Antibody variants against a Bacteroidota ferritin-like protein

The target is a ferritin-like domain-containing protein from Bacteroidota: MKNLEELFEHQLQDLYSAESQLVKALPKMVENANDAKLKKAFEDHLEETKEHKTRLEEICKELKIDPKEETCKAMQGLVKEASDFMKEVKDKEVLDAGIIAEAQRVEHYEISGYGTAVRYAKELGHKDIAKKLQKTLDEEYNADKVLNDLAEKRLNRKAK

The starting antibody Fv, with each chain numbered sequentially: VH: QVQLVQSGAEVKKPGASVKVSCKASGYTFTGYYPNWVRQAPGQGLEWMGEITAFSGTTYYDEKFQGRVTMTRDTSISTAYMELSRLRSDDTAVYYCARRKFSFYSGMDYWGQGTTVTVSS VL: DIQMTQSPSFLSASVGDRVTITCRASQSVSDYLAWYQQKPEKAPKRLIYKASTLDSGVPSRFSGSGSGTEFTLTISSLQPEDFATYYCQQQDLTTRTFGQGTKLEIK

Predicted structure:
């Protein structure tokens, strides 16, 4: 990578791979979640993640970038860890608590990635692209907030 | 471009059932969440429930549990709401509306409404 | 379930007035609240979502604020076309509860 523009391109390609992997992983999380609100949160986030992936496709088309050139190894690890956890744990309450924890790590990875992408887009003068990326960043923050709320309620139940 | 078109008005007797349809166009139906809302004459809006168009999973308001059934047919982009054991206080306009995946966004497009009259 | 209470239930005001409608939730709903406008014999129209985000095409004289249990819709300078009933609605993951509505009449 020779400049900020190439670094920005790499961030977009990494995020596209991450979103593509998450679209494939979220159906399994919906299936394994037991709490009705947790299941609904993952259902909603699956559709939201499909939109995030589409936004990246539109951005890459505008910038004449091939979105599929990179594989996000970090997301591969996060998805694998969540998958292994869901296969191993059978207690419904432990499973839900752990799925929330794994999902929050995913959200924080995406918050970091989109935050960086927004900053680079602004520095490079891509104002409209920065707005699209900011919209996704805000949605990832909201997804994490929803998971925090669910984690708080589950912790209270477990303390009883 | 986005459009939700509902079935026509219905007149029913107490104890009967009614099924209202809502045909969607101008968007990818399976990416959205049909909702049903009713409004009795001179009254406010009352949320009845939601269906996930993709999965068919339903969430009903407690008031309607056991009487309402929401379904969809993804091949024709149509949502359905069936209300059973009708009473005269079920007389209302029934709206379908959609929400996007951001559950906090509310309902951005609404159907024209379907008047259901329940009288003996 | 979460109950939503609007005040006032009825409001009469003149063109150019500043109008404020309040919505109170029985428990915290964070900022997951939408506002709708409904004109006679028409379906509702979304004005605001996430408490303060103005929907596309809605005039800037409309604004929303609040979080938790108290929310406000403000019309900064009332216009003749603003004659309508206004509803708040909370957005929980599994339920969506409307307030009882505020009917706004323009003198």
């Amino acid at each position: 990578m020779k400049n900020l523009e190439e670094l920005f391109e790499h961030q977009l390609q990494d995020l596209y791979s991450a979103e593509s992997q998450l679209v494939k992983a979220l159906p399994k999380m919906v299936e394994n979640a037991n709490d009705a609100k947790l299941k609904k949160a993952f259902e909603d986030h699956l559709e939201e993640t499909k939109e995030h992936k589409t936004r990246l496709e539109e951005i890459c088309k505008e910038l004449k970038i091939d979105p599929k050139e990179e594989t996000c190894k970090a997301m591969q690890g996060l998805v694998k860890e969540a998958s292994d956890f869901m296969k191993e744990v059978k207690d419904k309450e432990v499973l839900d608590a752990g799925i929330i924890a794994e999902a929050q790590r995913v959200e924080h990875y995406e918050i970091s990635g989109y935050g960086t992408a927004v900053r680079y887009a602004k520095e490079l003068g891509h104002k409209d692209i920065a707005k699209k990326l900011q919209k996704t960043l805000d949605e990832e923050y909201n997804a994490d907030k929803v998971l925090n709320d669910l984690a708080e309620k589950r912790l209270n139940r477990k303390a009883k | 471009q986005v459009q939700l078109v509902q079935s026509g008005a219905e007149v029913k007797k107490p104890g009967a059932s009614v099924k209202v349809s809502c045909k969607a166009s101008g968007y990818t139906f399976t990416g959205y969440y049909p909702n049903w809302v009713r409004q009795a004459p001179g009254q406010g809006l009352e949320w009845m429930g939601e269906i996930t168009a993709f999965s068919g999973t339903t969430y009903y308001d407690e008031k309607f549990q056991g009487r309402v059934t929401m379904t969809r047919d993804t091949s024709i982009s149509t949502a359905y709401m069936e209300l059973s054991r009708l009473r005269s206080d079920d007389t209302a306009v029934y709206y379908c509306a959609r929400r996007k995946f951001s559950f906090y966004s509310g309902m951005d497009y609404w159907g024209q409404g379907t008047t259901v009259t329940v009288s003996s | 379930d979460i109950q939503m209470t609007q005040s006032p239930s009825f409001l009469s005001a003149s063109v150019g007035d500043r109008v404020t409608i309040t919505c109170r939730a029985s428990q915290s709903v964070s900022d997951y609240l939408a506002w709708y406008q409904q004109k006679p014999e028409k379906a509702p129209k979304r004005l605001i979502y996430k408490a303060s985000t103005l929907d596309s095409g809605v005039p800037s004289r409309f604004s929303g604020s609040g979080s938790g249990t108290e929310f406000t819709l403000t019309i900064s300078s009332l216009q003749p076309e603003d004659f309508a009933t206004y509803y708040c609605q909370q957005q929980d993951l599994t339920t969506r509860t409307f307030g009882q509505g505020t009917k706004l009449e323009i003198k």

All structures and binding outcomes described here are computed predictions, not measurements.

What happens with histidine in place of heavy Tyr33 and serine in place of heavy Tyr104? Predicted binding is reduced, so the starting design remains the parent, the best so far. Heavy Tyr33 packs against target Asp44 and Glu47 and hydrogen-bonds to Asp44 and the Glu43 backbone, while heavy Tyr104 bonds to target Asn142. The variant cannot be placed reliably. Either smaller side chain may fall short of these partners.

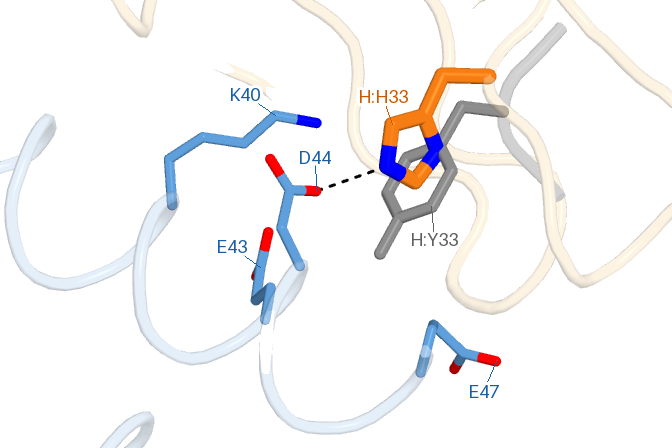
Histidine (orange) in place of heavy Tyr33 (gray), with target Lys40, Glu43, Asp44 and Glu47 in blue. Here and below, any dashes link polar atoms that lie close in one sampled model; a bond that most other predictions lack is treated as absent in the text.

How does threonine fare in place of light Ser30? Predicted binding is weaker. The serine hydrogen-bonds to target Lys145. Threonine keeps a hydroxyl, so its extra methyl group may disturb the geometry, but the model is too uncertain to show this.

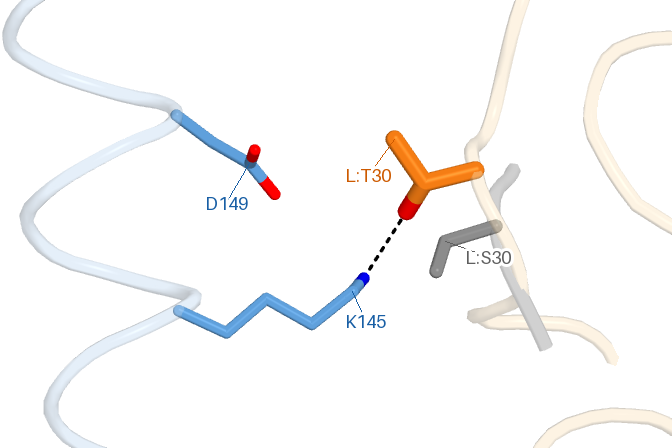
Threonine in place of light Ser30, with target Lys145 and Asp149.

What about alanine in place of heavy Arg99? The modelled interface deteriorates. The arginine lies near the like charge of target Lys40 but forms a salt bridge with target Asp44. Alanine yields no dependable structure; losing the bridge probably costs more than relieving the repulsion gains.

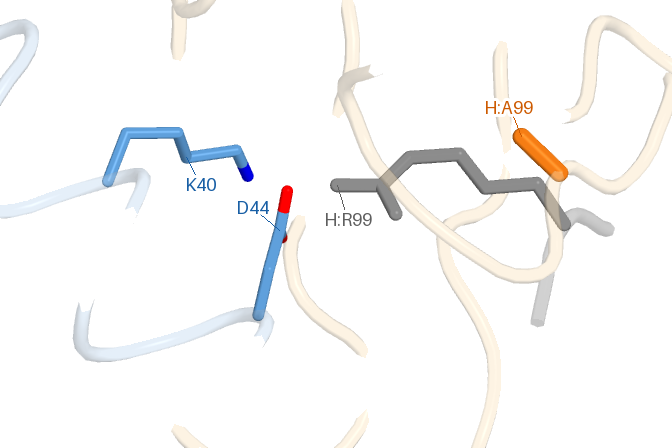
Alanine in place of heavy Arg99, with target Lys40 and Asp44.

What does tyrosine do in place of light Asp92? It greatly reduces predicted binding. The aspartate forms a salt bridge with target Lys37, which a bulky, neutral ring cannot reproduce. That is a likely cause, although the variant's placement is unresolved.

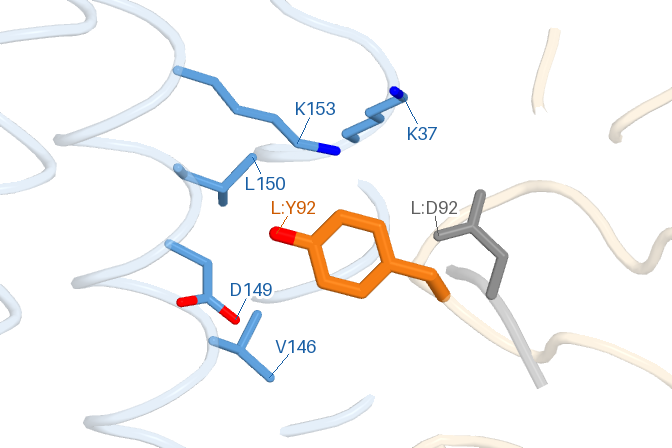
Tyrosine in place of light Asp92, with target Lys37, Asp149 and Leu150.

How does a round with tyrosine in place of heavy Thr57 and lysine in place of heavy Ser102 turn out? Predicted binding is much weaker. The threonine only grazes target Glu43, and the serine target Glu48. These faint contacts do not explain the loss, and no trustworthy structure emerges for the variant.

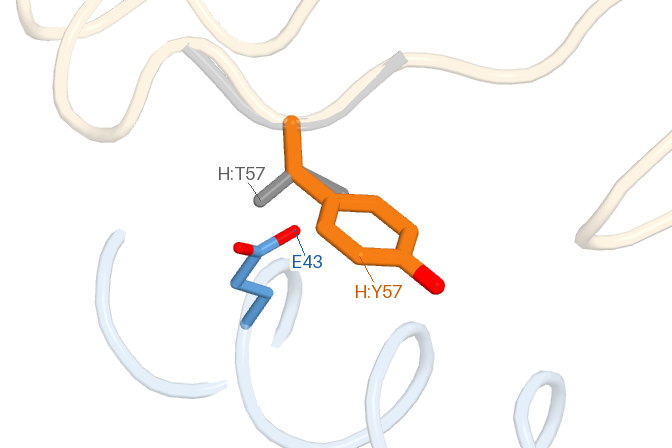
Tyrosine in place of heavy Thr57, overlaid on the parent's pose, with target Glu43.

And if lysine in place of heavy Ser102 comes with tryptophan in place of light Leu93? The modelled interface deteriorates sharply. The leucine nestles among target Lys37, Lys40, Ala41 and Leu150, where tryptophan may fit poorly, though its position is uncertain. The lysine, shared with the previous round, is also suspect, but neither mutation is tested alone.

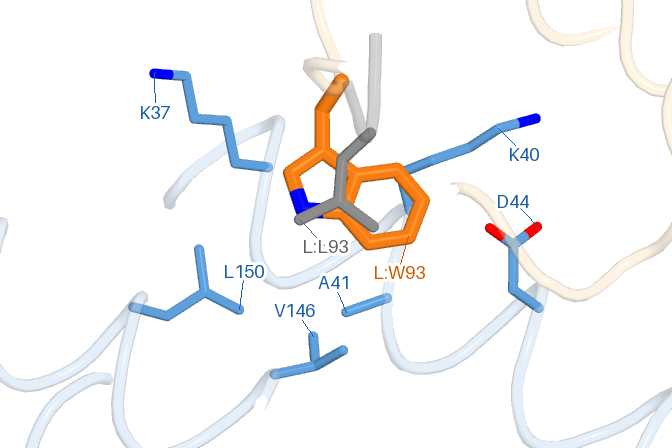
Tryptophan in place of light Leu93, with target Lys37, Lys40, Ala41 and Leu150.

What follows from arginine in place of heavy Tyr33? Predicted binding is reduced, with no clear arrangement for the complex. A positive charge might seem suited to target Glu43, Asp44 and Glu47. As the earlier histidine variant also hints, however, this patch appears to prefer tyrosine's combination of a packing ring and a hydrogen-bonding hydroxyl.

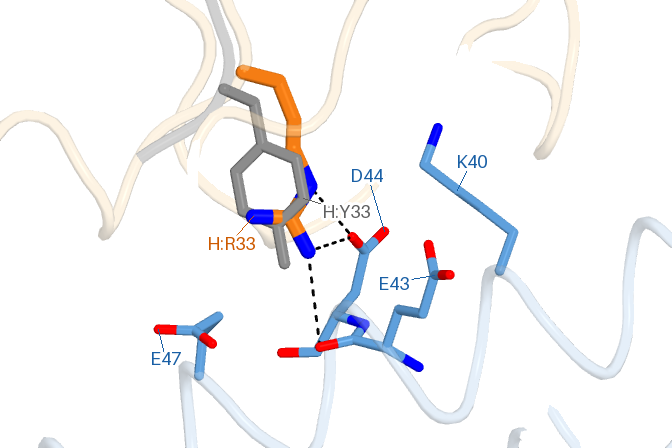
Arginine in place of heavy Tyr33, with target Glu43, Asp44 and Glu47.

How does asparagine do in place of heavy Arg99? It weakens predicted binding and leaves the docking in doubt. Asparagine is polar but short and uncharged. Together with the alanine result, this suggests that target Asp44 is best served by arginine's reach and charge.

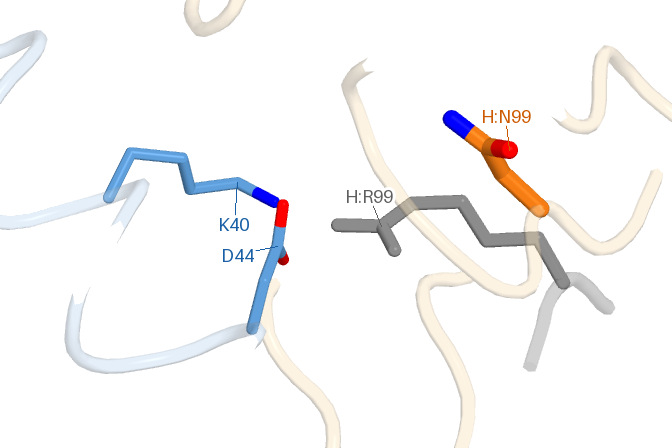
Asparagine in place of heavy Arg99, with target Lys40 and Asp44.

What about arginine in place of heavy Thr57? Predicted binding is improved, and this variant becomes the parent. Where threonine hardly reaches target Glu43, arginine lies against it and forms a salt bridge, the likely source of the gain. Elsewhere, heavy Tyr59 gains a hydrogen bond to target Glu43 and light Ser30 gains one to target Asp149, while heavy Tyr104 loses its bond to target Asn142.

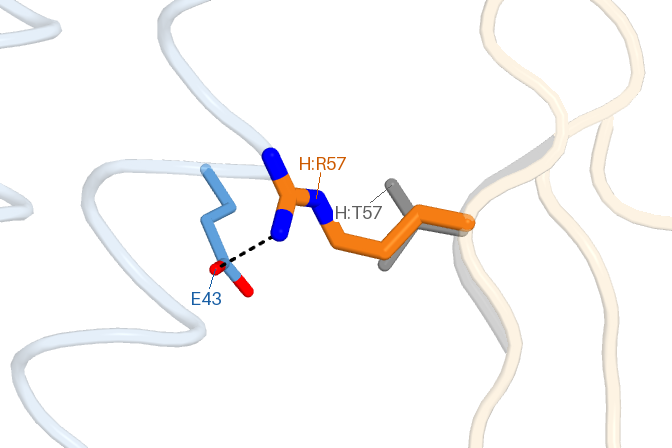
Arginine in place of heavy Thr57, with target Glu43 and the earlier binder overlaid on the new pose.

What happens with histidine in place of heavy Arg57? The modelled interface deteriorates, so arginine stays. Shorter and mostly neutral, histidine merely brushes target Glu43, and the salt bridge disappears. Heavy Thr52 gains a hydrogen bond to target Lys40 and heavy Tyr104 regains its bond to target Asn142, apparently without making up the difference.

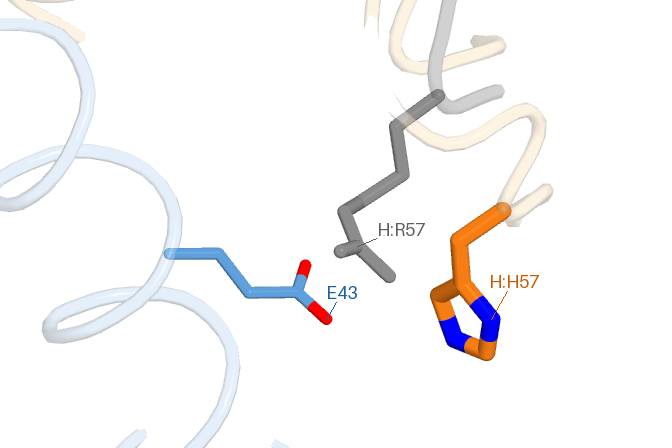
Histidine in place of heavy Arg57, with target Glu43.

How does phenylalanine fare in place of light Tyr32? Predicted binding is weaker. The tyrosine hydrogen-bonds to target Asp149, whereas phenylalanine, lacking the hydroxyl, rests against target Lys145 and Val146. The backbone bond between light Leu93 and target Lys40 is also lost. Packing alone seems a poor substitute for the polar contact.

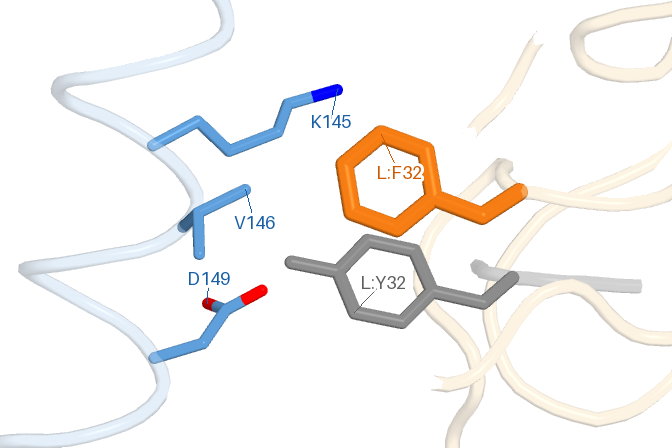
Phenylalanine in place of light Tyr32, with target Lys145, Val146 and Asp149.

What does arginine do in place of light Ser30? Predicted binding is greatly reduced. In the parent, the serine hydrogen-bonds to target Lys145 and Asp149. Arginine could crowd this spot or repel the lysine, though no reliable model shows it. Since threonine also does worse, small size seems to matter here.

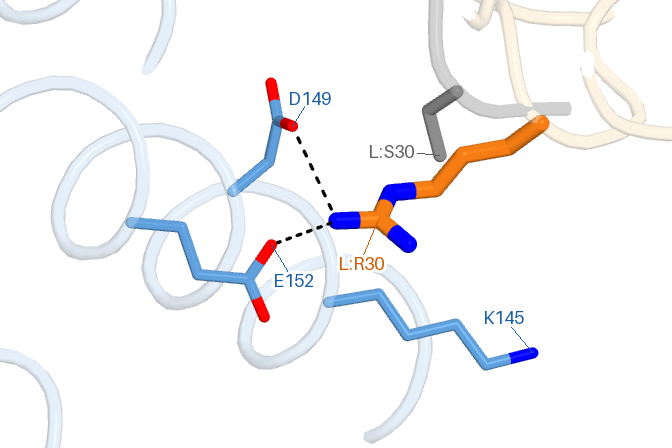
Arginine in place of light Ser30, with target Lys145, Asp149 and Glu152.

What comes of isoleucine in place of light Thr94? The modelled interface improves, and the mutation joins heavy Arg57 in the parent. Threonine packs against target Lys37, while isoleucine also reaches target Ala36 and Lys40. Lysine has a long hydrocarbon stem beneath its charge, which plausibly suits a nonpolar neighbour. An unfavorable approach of light Arg96 to target Lys40 also disappears in this model, though heavy Lys100 comes close to target Arg55.

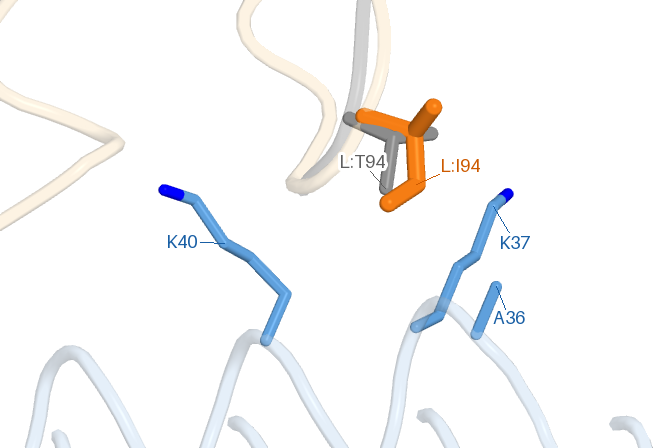
Isoleucine in place of light Thr94, with target Ala36, Lys37 and Lys40.

How about proline in place of light Tyr32 together with phenylalanine in place of light Leu93? Predicted binding is far weaker, and the complex has no settled geometry. In this parent, the tyrosine hydrogen-bonds to target Lys145 and Asp149. Proline cannot do so and may distort the loop, while phenylalanine may upset the leucine's packing around target Ala41 and Leu150. Their effects cannot be separated.

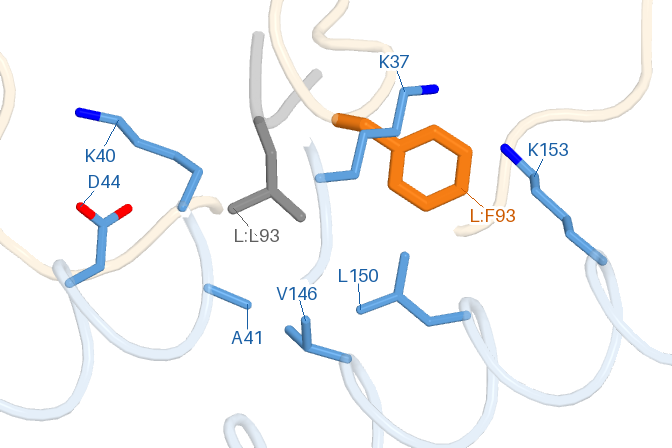
Phenylalanine in place of light Leu93, overlaid on the parent's pose, with target Lys37, Lys40, Ala41 and Leu150.

What results from phenylalanine in place of heavy Tyr59 and valine in place of heavy Tyr104? The pair reduces predicted binding. Phenylalanine preserves the packing against target Lys40. Valine scarcely meets target Asn142, which heavy Tyr104 packs against and hydrogen-bonds in the parent. The contacts point toward the valine, although this round does not isolate it.

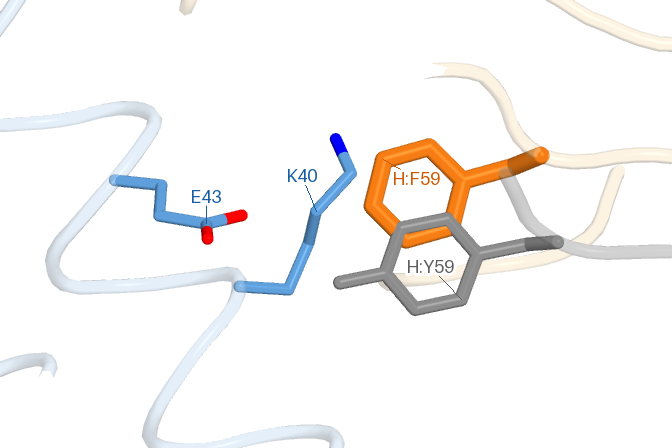
Phenylalanine in place of heavy Tyr59, with target Lys40 and Glu43.

What happens with serine in place of heavy Ala53 and tyrosine in place of light Leu93? Predicted binding is stronger, and both mutations are kept. The serine lightly touches target Glu47, where alanine has no steady contact. The tyrosine retains packing against target Lys37, Ala41 and Leu150 and makes a backbone hydrogen bond with Lys40. Heavy Tyr33 also gains packing against target Glu47, and heavy Phe103 against target Glu139 and Asn142. Neither mutation can take sole credit, but light position 93 can evidently hold a ring, so the earlier tryptophan and phenylalanine losses may owe something to their companion mutations.

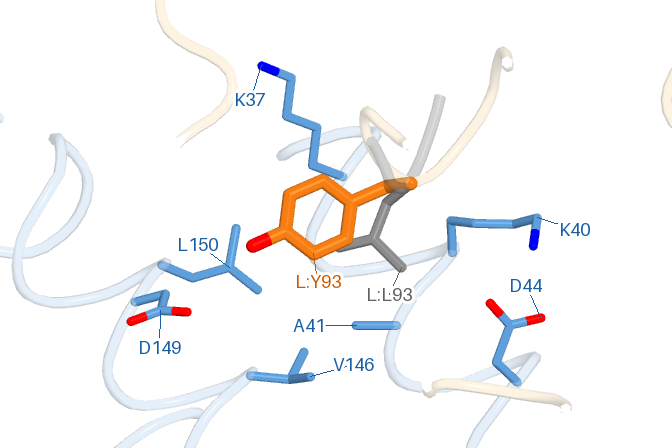
Tyrosine in place of light Leu93, with target Lys37, Lys40, Ala41 and Leu150.

The best design overall carries heavy Ser53 and Arg57 with light Tyr93 and Ile94, and its predicted binding is far stronger than the starting design's: VH: QVQLVQSGAEVKKPGASVKVSCKASGYTFTGYYPNWVRQAPGQGLEWMGEITSFSGRTYYDEKFQGRVTMTRDTSISTAYMELSRLRSDDTAVYYCARRKFSFYSGMDYWGQGTTVTVSS VL: DIQMTQSPSFLSASVGDRVTITCRASQSVSDYLAWYQQKPEKAPKRLIYKASTLDSGVPSRFSGSGSGTEFTLTISSLQPEDFATYYCQQQDYITRTFGQGTKLEIK

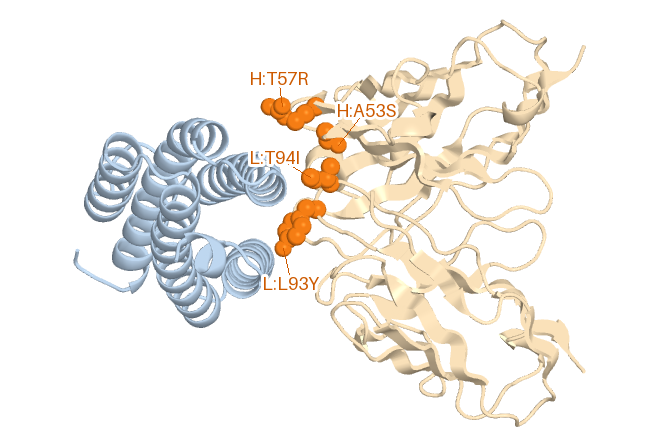
The final complex, with the target in pale blue, the binder in pale orange and side chains that differ from the start as orange spheres.

Against this charged, helical surface, the predictions favor opposite charges that reach their partners. In the confidently modelled final interface, heavy Arg57, Glu50 and Lys100 pair with target Glu43, Lys40 and Glu139, and light Asp92 and Asp31 with target Lys37 and Lys145. Arginine is also preferred at heavy 99, although its bridge to target Asp44 is absent from the final model.

The predictions also favor tyrosines at heavy 33 and light 32, and probably heavy 104, to pack and hydrogen-bond around target Asp44 and Asp149. Light 93 and 94 suit side chains with broad nonpolar surfaces, covering target Ala36, Ala41, Leu150 and the nearby lysine stems. The changes to avoid, by these predictions, are enlarging light Ser30, removing the light Tyr32 hydroxyl, trading heavy Tyr33 for a positive charge, neutralizing heavy Arg57, heavy Arg99 or light Asp92, and possibly placing lysine at heavy 102.